# Mutations in a nanobody directed at a histidine kinase domain protein

The target is a signal transduction histidine kinase dimerisation/phosphoacceptor domain-containing protein from Gammaproteobacteria.

Target sequence: MAIASAVRALLHELATPLTVLMSASDILHNRTPDVIQQSLDELRDISHQFGREVVELRTNLPNRIDQQSAVQAAAQIQQWVTDRQRHAIRLAELVGEIQAAAIHLPEPLLDKLLNQSLFGGLSELERVLSRLATLQAGDLESFE

Starting nanobody, numbered sequentially along the chain: EVQLVESGGGLVQAGGSLRLSCVASGITVEGALMAWYRQPPGNERDWVATILGTLIAYADSVKGRFTVSRDNAKNTLYLQMNSLEPEDTATYYCWDQESNIWGQGTLVTVSS

All structures and outcomes described here come from computation, and none has been measured.

## L to N at position 55

In the starting design, which is the initial baseline, L55 of CDR2 rests against target A88 and E126. Changing it to asparagine gives a far poorer predicted binder. The mutant cannot be placed reliably on the target, which suggests that a short polar amide cannot replace the nonpolar bulk of leucine.

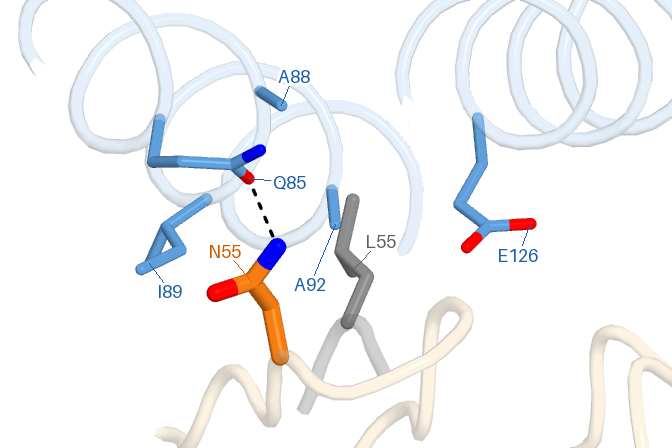
L to N at position 55, with the old side chain in gray, the new one in orange, and target Q85, A88, I89, A92 and E126 in blue. Here and below, any dashes link polar atoms that lie close in one sampled model; the text follows the consensus of the predictions, so the two can differ.

## Y to N at position 58

Y58 in CDR2 only grazes target E93. With asparagine in its place, predicted binding is essentially unchanged, and the baseline stands. N58 makes the same marginal contact, while binder L52 loses target S123. The aromatic ring appears to contribute little.

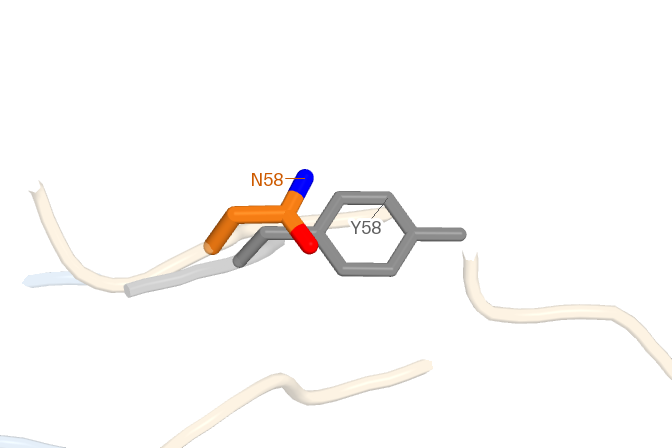
Y to N at position 58, with no target residue near enough to draw.

## I to A at position 56

This mutation shortens I56, a CDR2 residue in faint contact with target I89. The mutant is a comparable predicted binder and is not retained. Alanine still brushes I89, although binder W95 no longer lies against target Q99. Position 56 is probably peripheral to the interface.

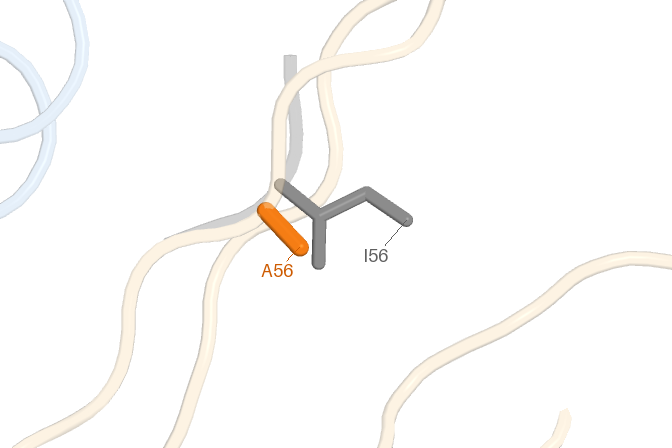
I to A at position 56, with no target residue within drawing range.

## L to M at position 33

Methionine replaces L33 of CDR1, which leans on target F119. The result is a better predicted binder and becomes the baseline. M33 keeps F119 and also reaches target L122, so the longer, flexible side chain plausibly fits this hydrophobic patch more fully. The gain comes even though binder Q97 loses a hydrogen bond to the backbone of target N115 and binder D60 approaches the like-charged target E97.

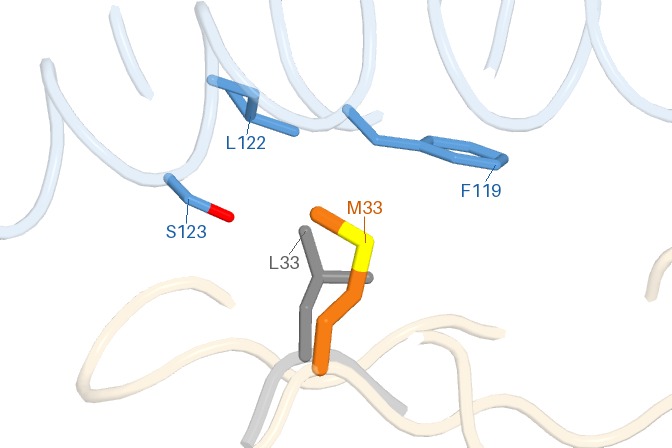
L to M at position 33, beside target F119, L122 and S123.

## W to R at position 95

W95 in CDR3 lies against target Q99 and F119. Arginine here makes the nanobody a much poorer predicted binder, with no dependable model of the complex. A likely reason is that a flexible, charged side chain cannot supply the broad nonpolar face that the indole offers F119.

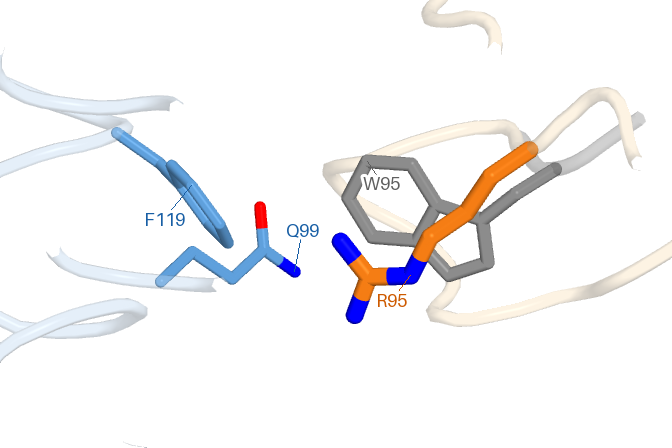
W to R at position 95, with target Q99 and F119.

## A to R at position 57

The methyl group of CDR2 residue A57 sits against target A92 and E93 in the baseline. The arginine mutant is a far poorer predicted binder. No bound arrangement can be assigned with confidence, possibly because so long a side chain has no room this close to the target helix.

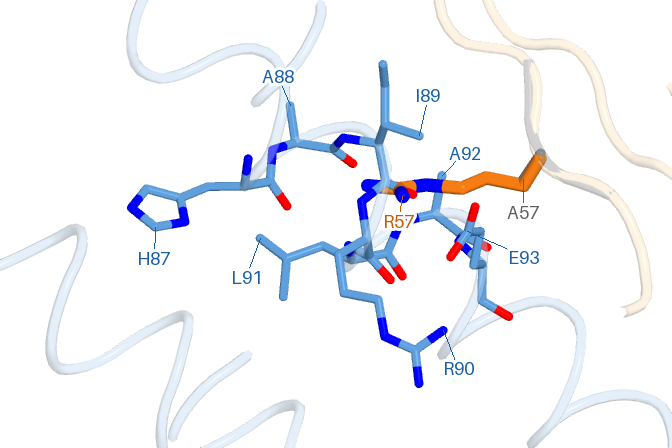
A to R at position 57, superimposed on the baseline pose near target residues H87 to E93.

## L to P at position 55

Binder L55, now touching target A88, I89 and E126, is changed to proline. A much poorer predicted binder results. P55 retains I89 and E126 but loses A88, and contacts shift elsewhere: binder R45 gains target I103, for example, while binder W47 loses target E97. Proline's shorter reach and constrained backbone may alter how CDR2 is seated.

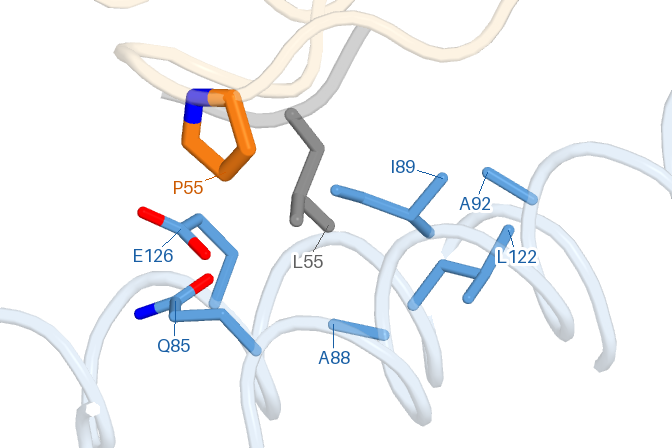
L to P at position 55, among target residues including A88, I89 and E126.

## Q to W at position 97

Q97 of CDR3 contacts target F119, and this mutation replaces it with tryptophan. The mutant is a poorer predicted binder. Yet W97 forms a hydrogen bond with target N115 and lies against F119, G120 and S123, and binder M33 also gains S123. These added contacts do not explain the decline.

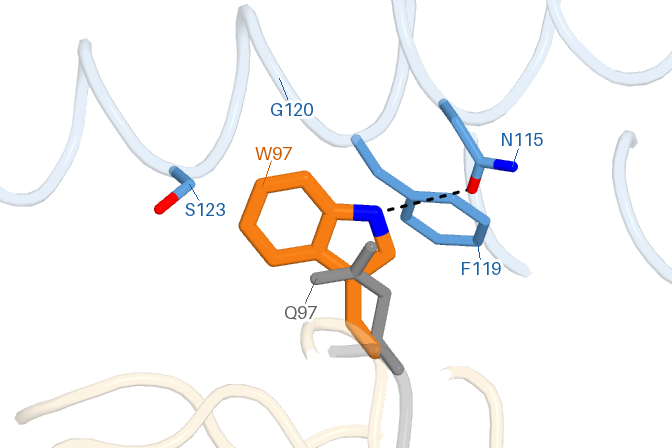
Q to W at position 97, with target N115, F119, G120 and S123.

## G to R at position 53

G53 in CDR2 has no side chain and scarcely meets target E126. Introducing arginine yields a better predicted binder, so the baseline now carries both M33 and R53. The arginine lies along E126 and forms a salt bridge with it, while binder Y37 gains target A100 and binder L55 gains target A92. Pairing a positive charge with the nearby carboxylate is the most likely source of the benefit.

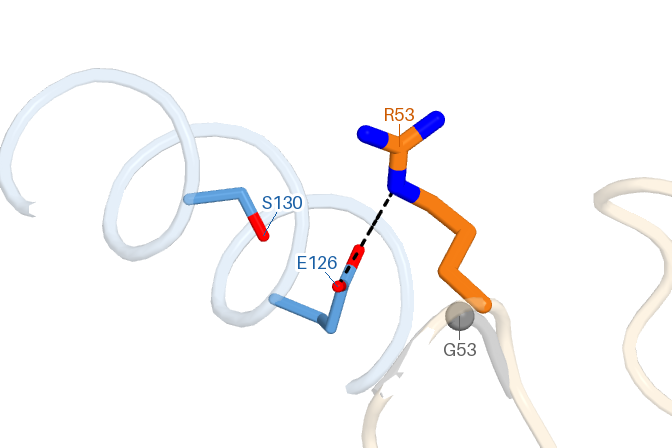
G to R at position 53, near target E126 and S130.

## L to E at position 52

L52 of CDR2 is in contact with target L122, S123 and E126. With glutamate here, the design is a far poorer predicted binder and has no reliably modelled position on the target. The mutation removes a hydrophobic side chain and would put a negative charge beside E126, where repulsion is likely.

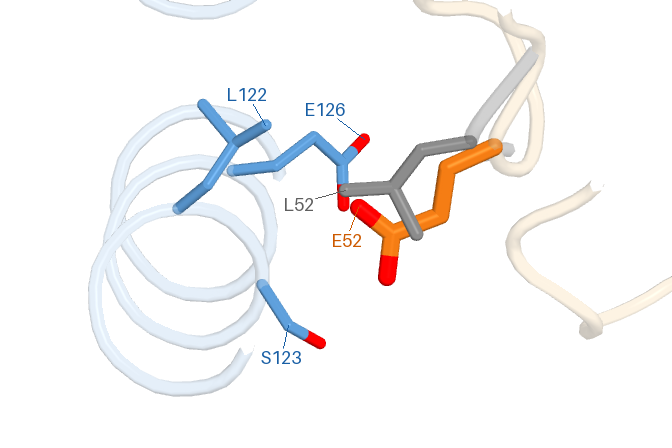
L to E at position 52, overlaid on the baseline pose with target L122, S123 and E126.

## Q to F at position 97

Phenylalanine is substituted for binder Q97, which still rests on target F119. This produces a poorer predicted binder. F97 touches target F119 and G120, but binder L55 loses target I89 and A92. Both aromatic replacements thus add local contact without benefit, perhaps because a bulky ring here disturbs the fit of the wider interface.

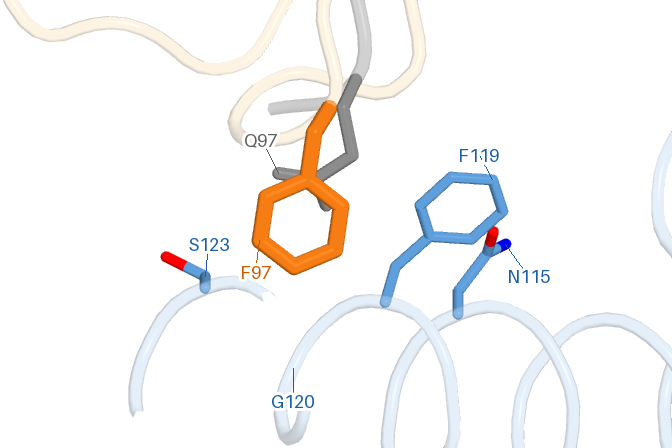
Q to F at position 97, alongside target N115, F119, G120 and S123.

## W to Q at position 95

Binder W95, which spans target Q99 and F119, becomes glutamine. Relative to the baseline, this is a poorer predicted binder. Q95 and binder Q97 both form hydrogen bonds with target Q99, and binder E44 meets target H104, but position 95 no longer reaches F119. Taken with the arginine mutant, this suggests that polar groups do not make up for the lost ring.

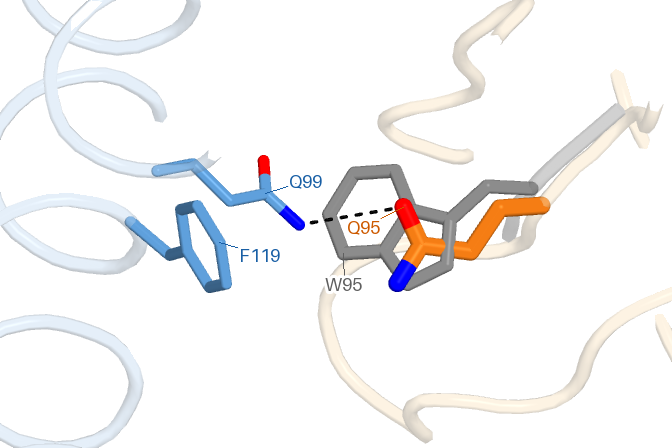
W to Q at position 95, next to target Q99 and F119.

## A to F at position 57

This mutation adds a phenyl ring to binder A57, where it meets target A92 and E93. The nanobody becomes a much poorer predicted binder, and no credible complex emerges. Since an uncharged ring fares as badly as arginine, size is the likelier common problem.

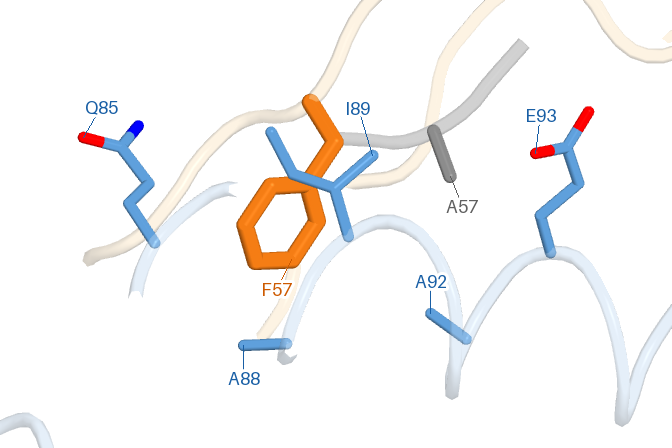
A to F at position 57, with target Q85, A88, I89, A92 and E93.

## L to S at position 55

In the current baseline, binder L55 is surrounded by target A88, I89, A92, L122 and E126. Reducing it to serine gives a far poorer predicted binder. S55 keeps only I89, and its binder neighbours also suffer: L52 loses target S123, and R53 loses its packing against E126. New contacts with target I103 and H104 do not compensate. Leucine probably anchors CDR2 by bridging two helical stretches of the target.

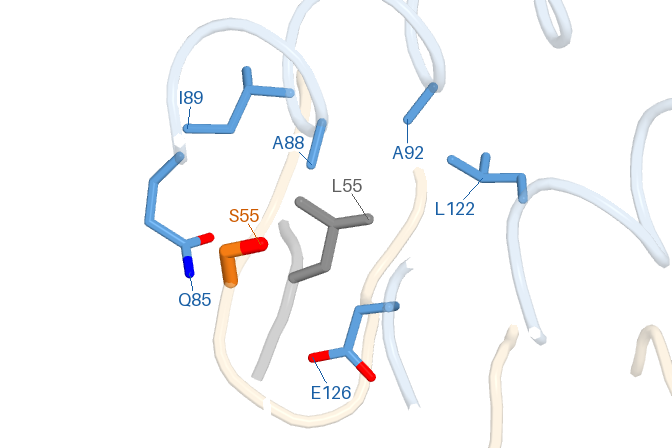
L to S at position 55, amid target Q85, A88, I89, A92, L122 and E126.

## L to N at position 52

Asparagine, similar in size but polar, takes the place of binder L52 against target L122, S123 and E126. The outcome is a poorer predicted binder. N52 loses L122 and only skims the other two, and binder A57 loses target E93. The penalty is smaller than with glutamate, consistent with lost packing but no added repulsion.

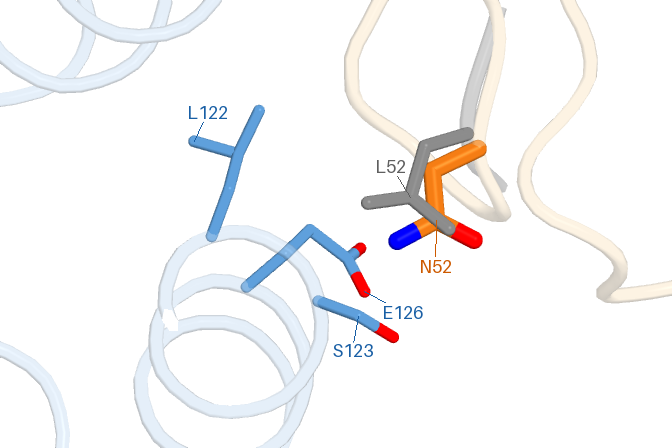
L to N at position 52, beside target L122, S123 and E126.

## L to K at position 52

The same leucine, with its contacts to target L122, S123 and E126, is changed to lysine. This mutant is neither a better nor a poorer predicted binder, and the baseline keeps L52. K52 gives up L122 but forms hydrogen bonds with the backbone and side chain of S123, and it rests against E126 in a salt bridge. These interactions seem to offset the lost hydrophobic contact.

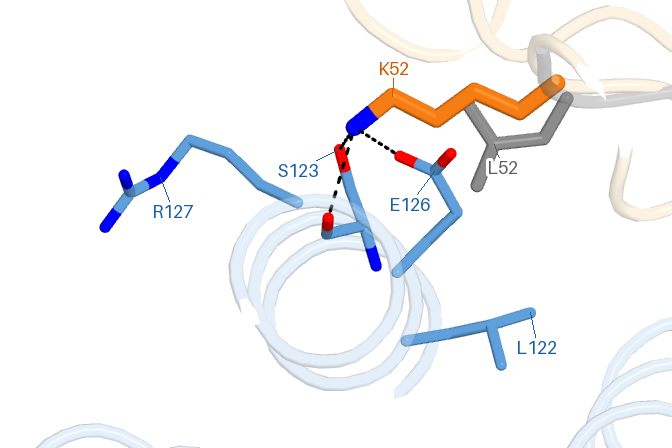
L to K at position 52, with target L122, S123, E126 and R127.

## I to L at position 56

Binder I56, still only just reaching target I89, is exchanged for its isomer leucine. Predicted binding stays about level, and the mutation is not carried forward. L56 makes the same glancing contact and no others change, again suggesting that this side chain matters little.

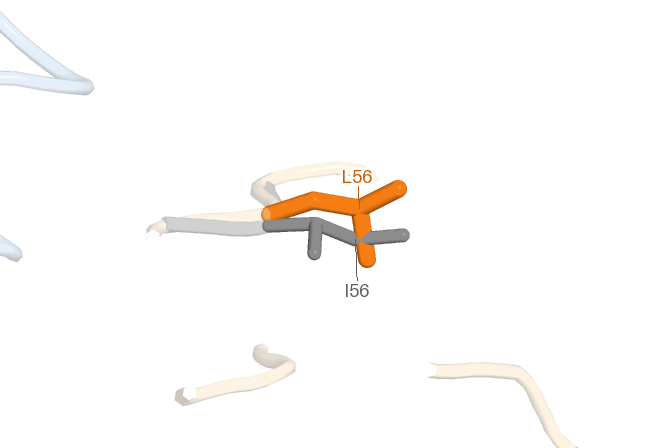
I to L at position 56, with no target residue close enough to appear.

## A to D at position 57

Aspartate replaces binder A57 next to target A92 and E93. It makes a far poorer predicted binder, whose placement on the target is uncertain. Repulsion from E93 may contribute, but positive, aromatic and negative replacements all fare badly here, which points to a shortage of space.

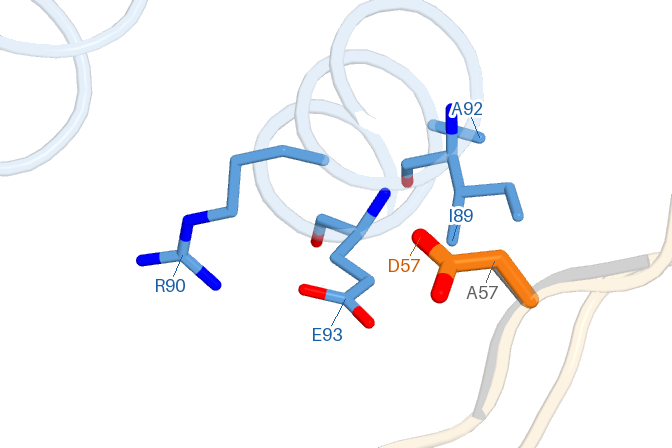
A to D at position 57, laid over the baseline pose with target I89, R90, A92 and E93.

## L to M at position 33 with G to R at position 53

The best design overall combines these two mutations. It is a far better predicted binder than the starting nanobody, and its interface is modelled with moderate confidence.

Final sequence: EVQLVESGGGLVQAGGSLRLSCVASGITVEGAMMAWYRQPPGNERDWVATILRTLIAYADSVKGRFTVSRDNAKNTLYLQMNSLEPEDTATYYCWDQESNIWGQGTLVTVSS

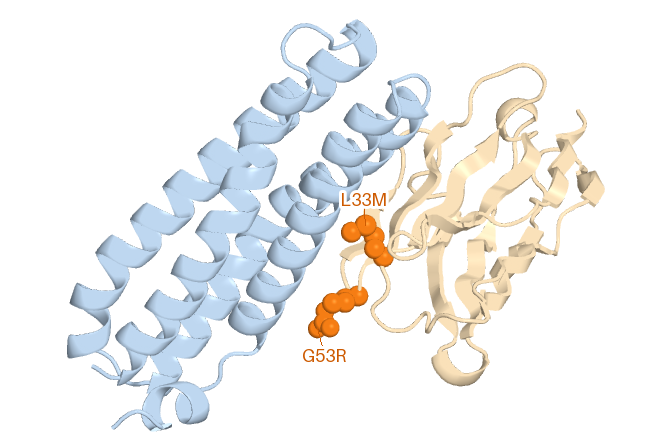
The final complex, with the target in pale blue, the binder in pale orange, and binder M33 and R53 as orange spheres.

The predictions favor a binder that covers the nonpolar surface of the target helices and complements the charge of target E126. Methionine at position 33 reaches target F119, L122 and S123, tryptophan at 95 covers target Q99 and F119, and leucine at 55 links target A88, I89 and A92 to L122 and E126. Beside E126, arginine is favored at position 53, and position 52 accepts leucine or lysine. Binder framework residues also take part, although none is tested by mutation: Y37 meets target Q99 and A100, E44 meets H104, W47 lies on E93, G96 and E97, and K63 pairs with E93.

The same predictions favor keeping alanine at position 57 and glutamine at 97, while positions 56 and 58 tolerate the mutations tried. They weigh against larger side chains at 57, aromatic rings at 97, small polar residues or proline at 55, polar or charged replacements for the ring at 95, and a short amide or, especially, a negative charge at 52.